# A minibinder against a DUF3558 domain-containing protein

The binder covers a helix on the target's surface, along with the loops at either end and the start of a strand. The target is a DUF3558 domain-containing protein from a Vulcanimicrobiota bacterium, and the binder is a helical chain of 92 residues. All structures and changes in binding here are computed, not measured.

Target sequence: MMRRIAGLLALLLSACTPPSPAPKDWHAIAGETDAWSSGSGTRLQEYRLTATPFSGGLQDLASQVTIDVLTRHRGARLEGSTPLQSCPGAAGVARFRLPGERRLDEAFSVRRGHAVRVTYVHPAGITGDPAALEAMKSSLCALTAGVPNQ

Starting binder: RRRRSRAIDEAFERFFSSDEALEKFMRSLEGMSRDELREILEMILNYLRRQQEKRRKKDEEDSPEAWIIFQRALRVIAALQDLIEKKEREQQ

A model of the two together, with the target as the first chain:
């Protein structure tokens, strides 16, 4: 039996499920759920997707994510909070400068009683890896209410 | 739990009640030490967290007043961060 078969079945079921929410060609971070990375050292990029129970609107969530990031990341500076360009009526993004020439983009939406959040940490010198931006659009815009697309 | 947190919340509500009160509060920060500024920053973040939790527990909609207070608090946070960075450079 059965550990290897269970492991194989889990892998096979993953292959039969909807496409991964991961940025294309990024690598799963060992020991973490729905977290991926690309690059290394000063070029390291990290992408994390979470969904947690939440009762409130998009503006409430915007405030919560701003407070959370400022609390968790000593030295983080809020640079702006705007609608997410790919789905401006359904999702938002708060952008932060971090110490060490890095940035954190927290993108978020509210769907079916859940806060769906993407935390994207990247070097300050890039505007955003296309793979991360497309994954963000797919996870946040497709999950928002009023969009019939999966 | 903390009798102090209620008094702190009432003080911050007063400071964030108008642009005039906000400006007076921000001027008072200029004389504070780096460590005092960091304590104020933490107190504001804790205040904002408590206010958001309180509204969720009462199932209240965000009001325009709550949004204005939040925006004013963000301006103070940015000013605190500027002052802390300035004091850090002065220690070099």
């Amino acid at each position: 039996m059965m550990r290897r078969i269970a492991g194989l079945l889990a892998l096979l079921l993953s292959a039969c499920t909807p496409p991964s929410p991961a940025p294309k060609d990024w690598h799963a971070i060992a020991g973490e759920t729905d977290a991926w990375s690309s690059g290394s050292g000063t070029r390291l990029q990290e992408y994390r997707l979470t969904a947690t129970p939440f009762s409130g609107g998009l503006q409430d969530l915007a405030s919560q994510v701003t407070i959370d990031v400022l609390t968790r990341h000593r030295g983080a500076r809020l640079e702006g909070s705007t609608p997410l360009q790919s789905c401006p009526g359904a999702a938002g993004v708060a952008r932060f400068r971090l110490p060490g020439e890095r940035r954190l983009d927290e993108a978020f939406s509210v769907r079916r009683g859940h806060a769906v959040r993407v935390t994207y940490v990247h070097p300050a010198g890039i505007t955003g890896d296309p793979a991360a931006l497309e994954a963000m659009k797919s996870s946040l815009c497709a999950l928002t209410a009023g969009v019939p697309n999966q | 739990r903390r009798r102090r947190s209620r008094a702190i919340d009432e003080a911050f509500e007063r400071f964030f009640s108008s642009d005039e009160a906000l400006e007076k509060f921000m001027r008072s920060l200029e004389g504070m030490s780096r460590d005092e500024l960091r304590e104020i920053l933490e107190m504001i973040l804790n205040y904002l967290r408590r206010q958001q939790e309180k509204r969720r527990k009462k199932d209240e909609e965000d009001s325009p007043e709550a949004w204005i207070i939040f925006q004013r608090a963000l301006r103070v946070i940015a000013a605190l961060q500027d002052l802390i960075e300035k004091k850090e450079r002065e220690q070099q």

Every mutation is in the binder. Each mutant is made from, and compared with, the best design so far, called the reference.

## Mutant 1

Could R38L, R49P and F70N cost the binder some of its grip?

Result: Yes, the predicted grip loosens sharply, with no reliable pose. In the reference, binder R38 lies near target R74, R49 hydrogen-bonds to target T71, and F70 rests against target S63, T66 and I67. Proline may disrupt helix 3, and asparagine offers far less nonpolar surface than phenylalanine.

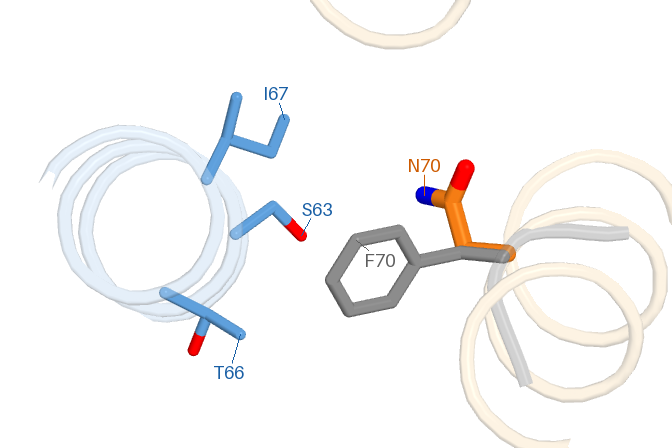
F70N, overlaid on the reference pose near target S63, T66 and I67, with the old side chain gray, the new one orange and target residues blue. These views use one predicted model apiece and draw its polar contacts as dashes; only those that persist from model to model count as bonds in the text.

## Mutant 2

Suppose R49E and Q81N are introduced. What happens to binding?

Result: It probably weakens greatly, and no convincing complex forms. Binder Q81, on helix 4, normally hydrogen-bonds to target R77 and the backbone of target A76. Asparagine may fall short of them, while R49E reverses the charge beside target T71.

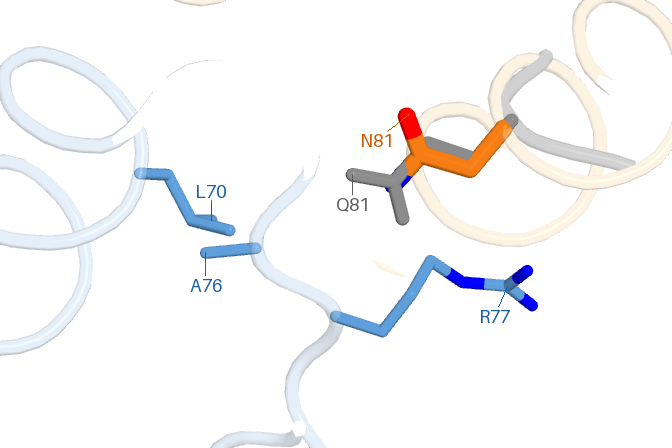
Q81N, overlaid on the reference pose near target L70, A76 and R77.

## Mutant 3

Do D62G, L74A and E85L reduce the binder's hold?

Result: Yes, the modelled hold is much reduced and the pose uncertain. Removing binder D62 from beside target D60 should ease repulsion. However, L74A trims a side chain that meets target L78, and E85L cannot keep the salt bridges to target R77 and R97.

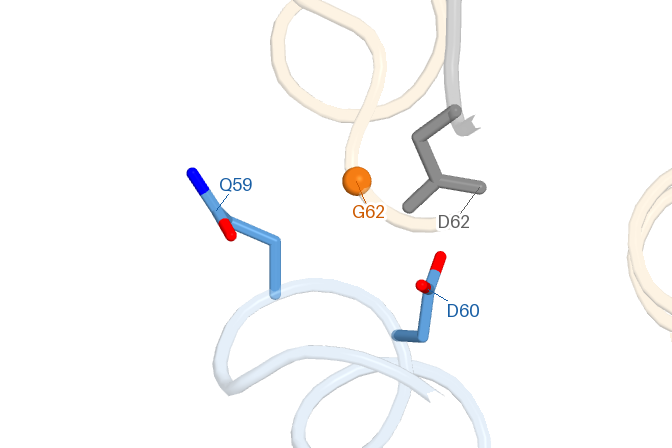
D62G near target Q59 and D60.

## Mutant 4

Could R56K loosen the grip?

Result: Yes, the predicted grip is far looser, with no dependable pose. Binder R56, on helix 3, only grazes target S55 and Q64, and lysine keeps its charge. The contacts do not explain so large a loss.

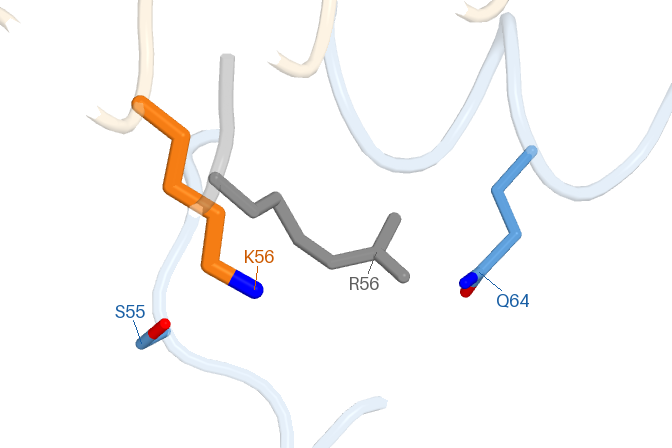
R56K near target S55 and Q64.

## Mutant 5

What happens if F12Y, R50N and R56K are introduced?

Result: Binding likely weakens greatly, again without a settled pose. Binder F12 and R50 have no lasting target contact in the reference. R56K does comparable damage alone, so it could account for the outcome.

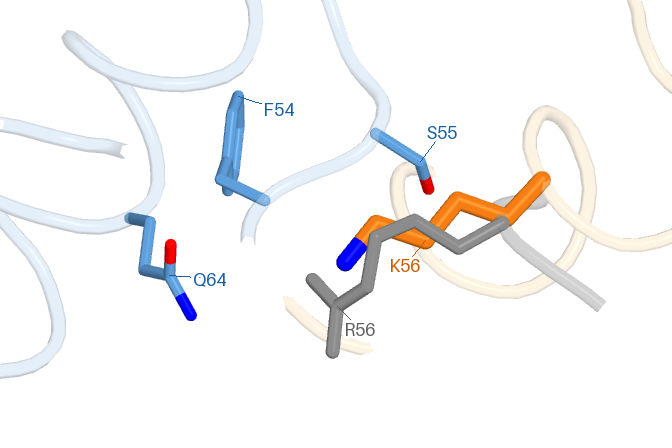
R56K near target F54, S55 and Q64.

## Mutant 6

Does L22A reduce the hold?

Result: No, the computed hold becomes firmer. Neither leucine nor alanine at this helix 2 position keeps contact with the target, but binder R49 now leans on target I67. The effect is presumably indirect, perhaps through the packing of the binder's own helices. This mutant becomes the reference.

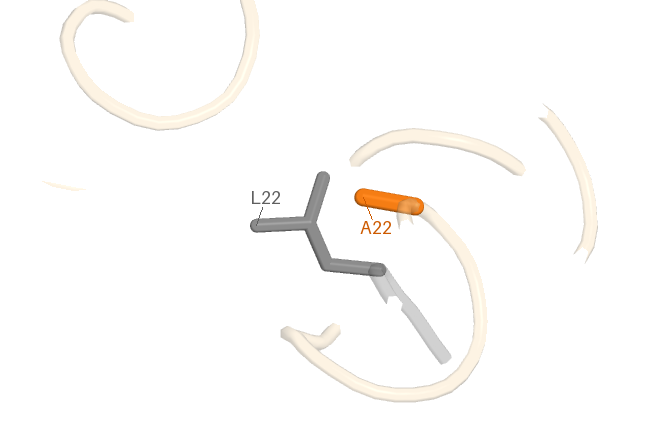
L22A, with no target residue close enough to draw.

## Mutant 7

Could L74R and E85N cost some grip?

Result: Yes, the predicted grip loosens drastically and no pose is trustworthy. Binder L74 lightly touches target T66, L70 and L78, a largely nonpolar patch that probably suits a charge poorly. E85N also removes the charge that pairs with target R77.

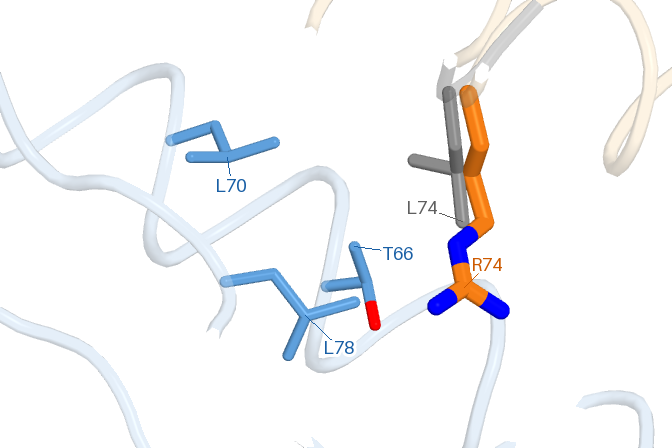
L74R near target T66, L70 and L78.

## Mutant 8

Suppose L48W, R56L and F70Q are made. How does binding respond?

Result: It probably weakens greatly. Binder W48 meets target I67 as leucine does, L56 gains target F54 and D60, and R55 pairs with target D60. But binder Q70 only brushes target S63, giving up the ring's packing on target T66 and I67. Binder Q52 also leaves target Q64, and Q81 loses its hydrogen bond to target R77. These losses seem to outweigh the gains.

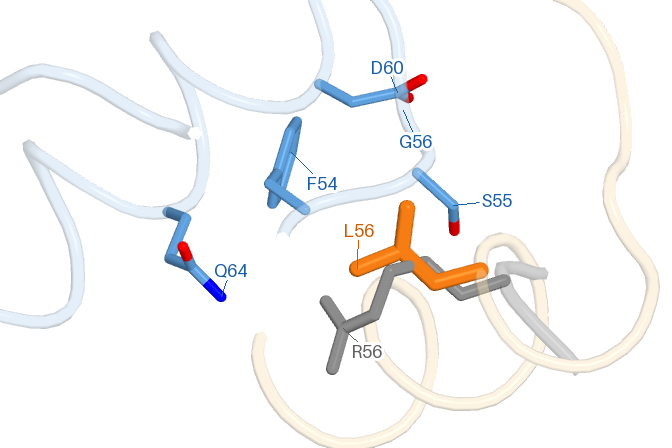
R56L near target F54, S55, G56, D60 and Q64.

## Mutant 9

Do Q52I and D62E reduce the hold?

Result: No, the modelled hold becomes firmer. Binder position 52 trades a hydrogen bond to the target D60 backbone for packing against target S63. In the binder's loop, the longer E62 hydrogen-bonds to target Q59 instead of crowding the like-charged target D60. Binder R55 now forms a salt bridge with that aspartate, and R56 reaches target F54. Either mutation may be responsible, and both enter the reference.

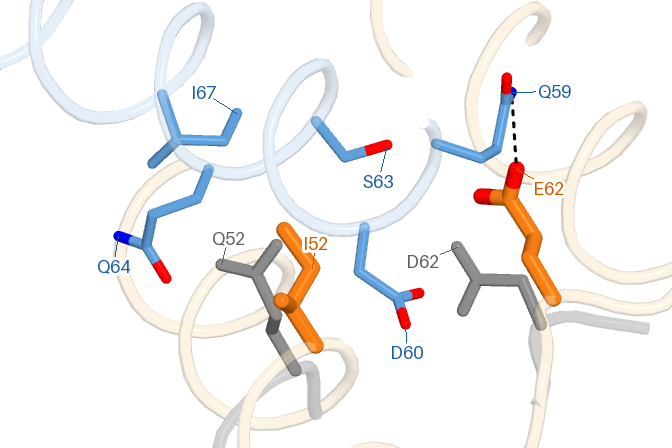
Q52I and D62E near target Q59, D60, S63, Q64 and I67.

## Mutant 10

Could A78M loosen the grip?

Result: Yes, the predicted grip loosens. Binder A78, on helix 4, hydrogen-bonds to target R77 through its backbone. Methionine instead presses against target L78 and E79, while binder F70 loses target I67 and Q81 loses its hydrogen bond to target R77. Although binder E62 gains contacts, the extra bulk appears to unseat the helix.

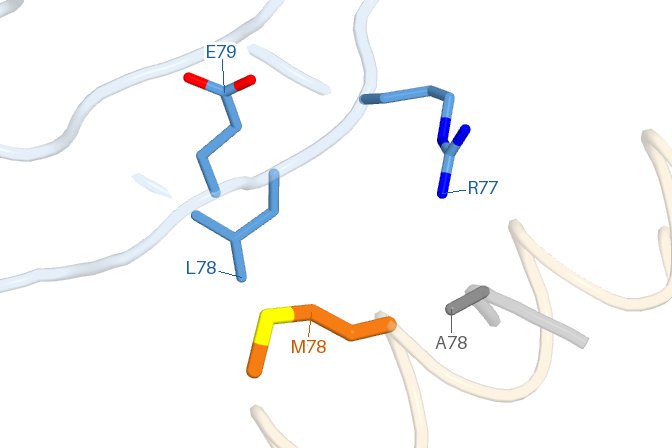
A78M near target R77, L78 and E79.

## Mutant 11

Suppose R3E, F12Y and E62D are introduced. What follows?

Result: Binding likely weakens greatly. Binder positions 3 and 12, on helix 1, stay clear of the target. Binder D62 gives up the hydrogen bond to target Q59 and sits by target G57 and D60, and Q81 loses its bond to target R77. Repulsion may contribute, but effects on the binder's fold cannot be excluded.

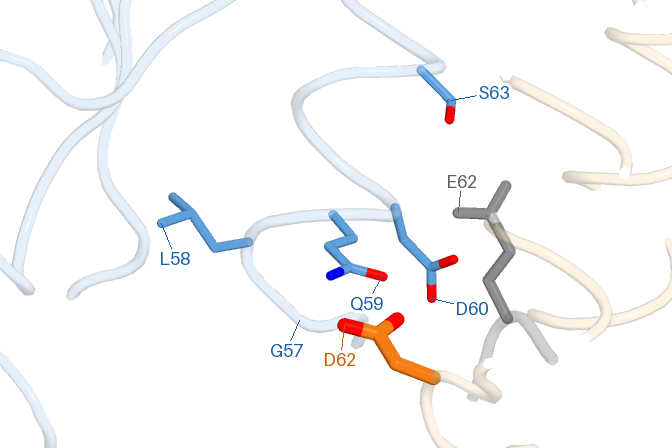
E62D near target G57, L58, Q59, D60 and S63.

## Mutant 12

Do L45R, E60K and L74F reduce the hold?

Result: Yes, the computed hold is much reduced, and the binder shifts. Binder L45 normally covers target I67 and L70, whereas arginine bonds to the target backbone and approaches the like-charged target R74. Binder F74 lies against target S63, T66 and I67, and K60 scarcely touches the target. Binder R49 loses target I67 and R56 loses target F54, which a new salt bridge from binder E42 to target R74 apparently cannot offset.

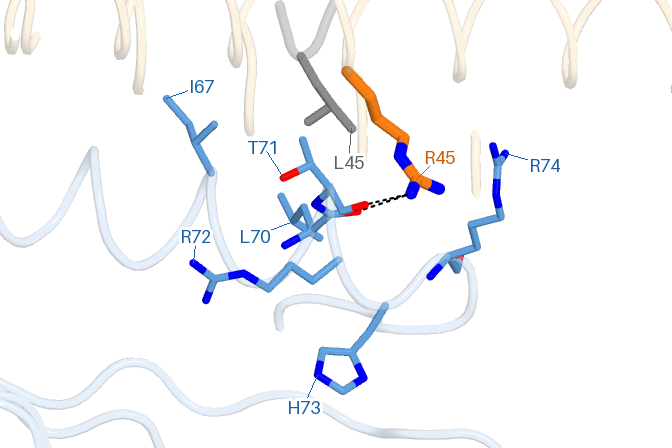
L45R near target I67, L70, T71, R72, H73 and R74.

## Mutant 13

Could L41Y cost some grip?

Result: No, the predicted grip stays about as before. Binder L41, on helix 3, has no regular target contact, and tyrosine just reaches target L70. Binder R38 no longer sits near target R74, without evident benefit. The reference is unchanged.

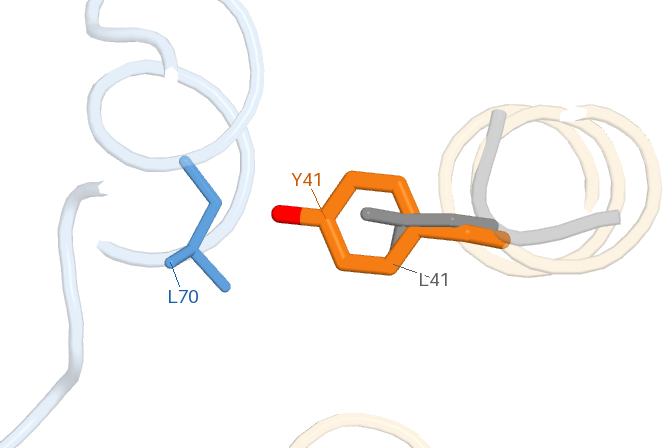
L41Y near target L70.

## Mutant 14

What happens to binding with I52V, R56I and E61Y?

Result: It likely improves. Binder I56 keeps arginine's contact with target F54 and adds target G56 and D60, plausibly because a compact nonpolar side chain fits this loop. Binder V52 touches the target helix more lightly than isoleucine, and position 61 makes no persistent contact before or after. All three mutations enter the reference.

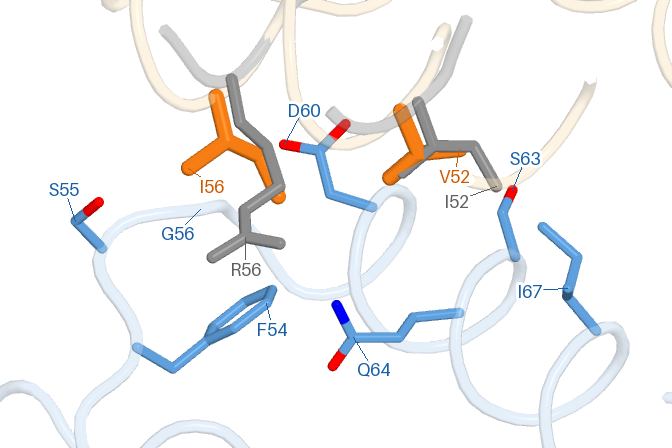
R56I and I52V near target F54, S55, G56, D60, S63, Q64 and I67.

## Mutant 15

Does A78M reduce the hold of this reference?

Result: Yes, the modelled hold is greatly reduced. As in mutant 10, methionine meets target L78 and E79, while binder F70 loses target I67 and Q81 its hydrogen bond to target R77. The repeat suggests that this position has little room to spare.

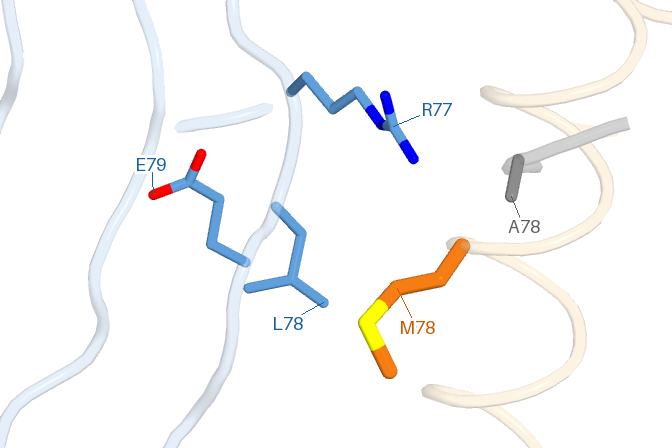
A78M near target R77, L78 and E79.

## Mutant 16

Could L48E, L74F and D82L loosen the grip?

Result: Yes, the predicted grip loosens sharply. Binder E48 puts a charge against the nonpolar target I67, and L82 replaces a salt bridge to target R77 with simple packing. Binder F74 presses on target S63, T66 and L78, possibly displacing F70, which loses target I67. The salt bridge from binder R49 to target D68 also goes, as does the backbone bond from binder A78 to target R77.

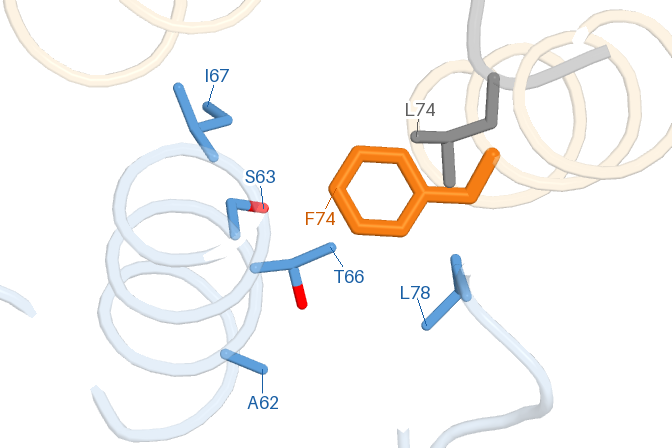
L74F near target A62, S63, T66, I67 and L78.

## Mutant 17

Suppose R49K, E62D and E85W are introduced. What happens?

Result: Probably little changes, and the reference stays. Binder K49 loses arginine's bonds to target D68 and T71, W85 loses the salt bridge to target R77, and R55 parts from target D60. Meanwhile, binder D62 hydrogen-bonds to the backbone of target L58, Q59 and D60, and Y61 engages target S55 and G56. Gains and losses may cancel, so aspartate at 62 is not always costly.

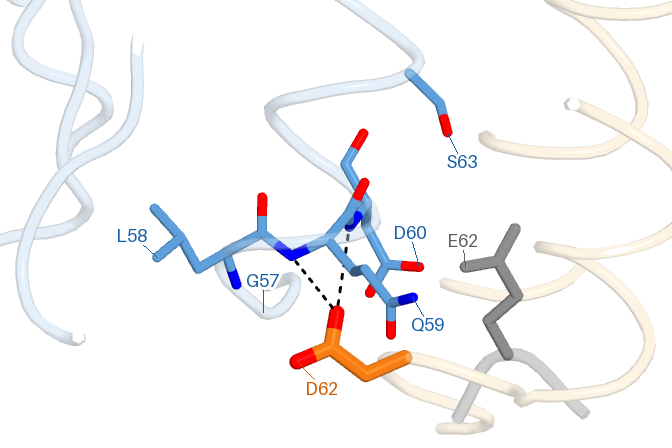
E62D near target G57, L58, Q59, D60 and S63.

## Mutant 18

Does V52I reduce the hold?

Result: No, the computed hold is essentially unaffected. Isoleucine fits more closely against target S63 and Q64, but binder R49 loses its salt bridge to target D68. Valine stays, and the tie suggests that the gain in mutant 14 owes more to R56I or E61Y.

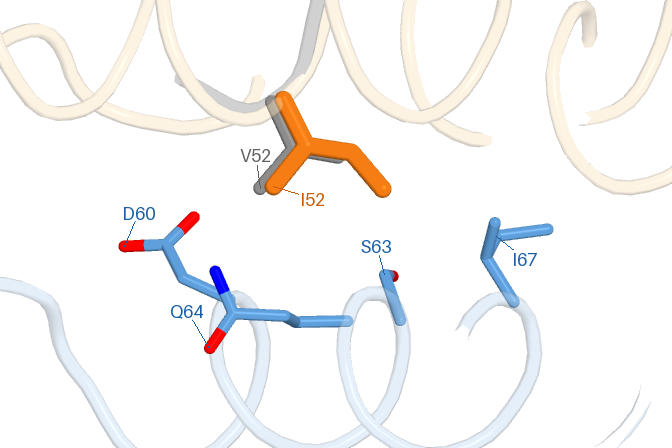
V52I near target D60, S63, Q64 and I67.

## What this target wants from a binder

The best design is mutant 14, which carries L22A, Q52V, R56I, E61Y and D62E. It is predicted to bind far better than the starting binder, with a confidently modelled interface.

Final binder: RRRRSRAIDEAFERFFSSDEAAEKFMRSLEGMSRDELREILEMILNYLRRQVEKRIKKDEYESPEAWIIFQRALRVIAALQDLIEKKEREQQ

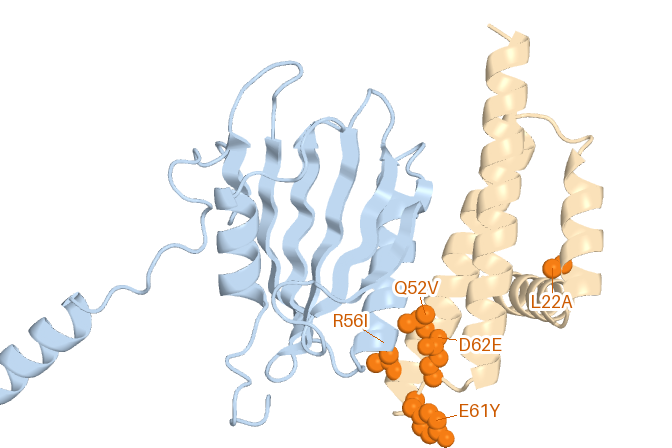
The final complex, with the target pale blue, the binder pale orange and the side chains that differ from the start as orange spheres.

The predictions favor a nonpolar core: binder L45, L48 and F70 around target I67, with L45 also covering target L70. They favor a short branched side chain at binder position 52, isoleucine at 56 against target F54, and alanine at 22, away from the interface.

Around that core, the favored design complements the target's charges. Binder R49 pairs with target D68 and bonds to target T71, and binder R55 pairs with target D60. Binder A78, Q81, D82 and E85 gather around target R77, although the bonds from positions 49, 55 and 85 appear replaceable when other contacts form.

The clearest predicted penalties are methionine at binder position 78 and lysine at 56, each tested alone. Polar or charged replacements in the core, shortening binder Q81 and replacing binder L74 also look unfavorable, but these appear only alongside other mutations, so their individual costs remain uncertain.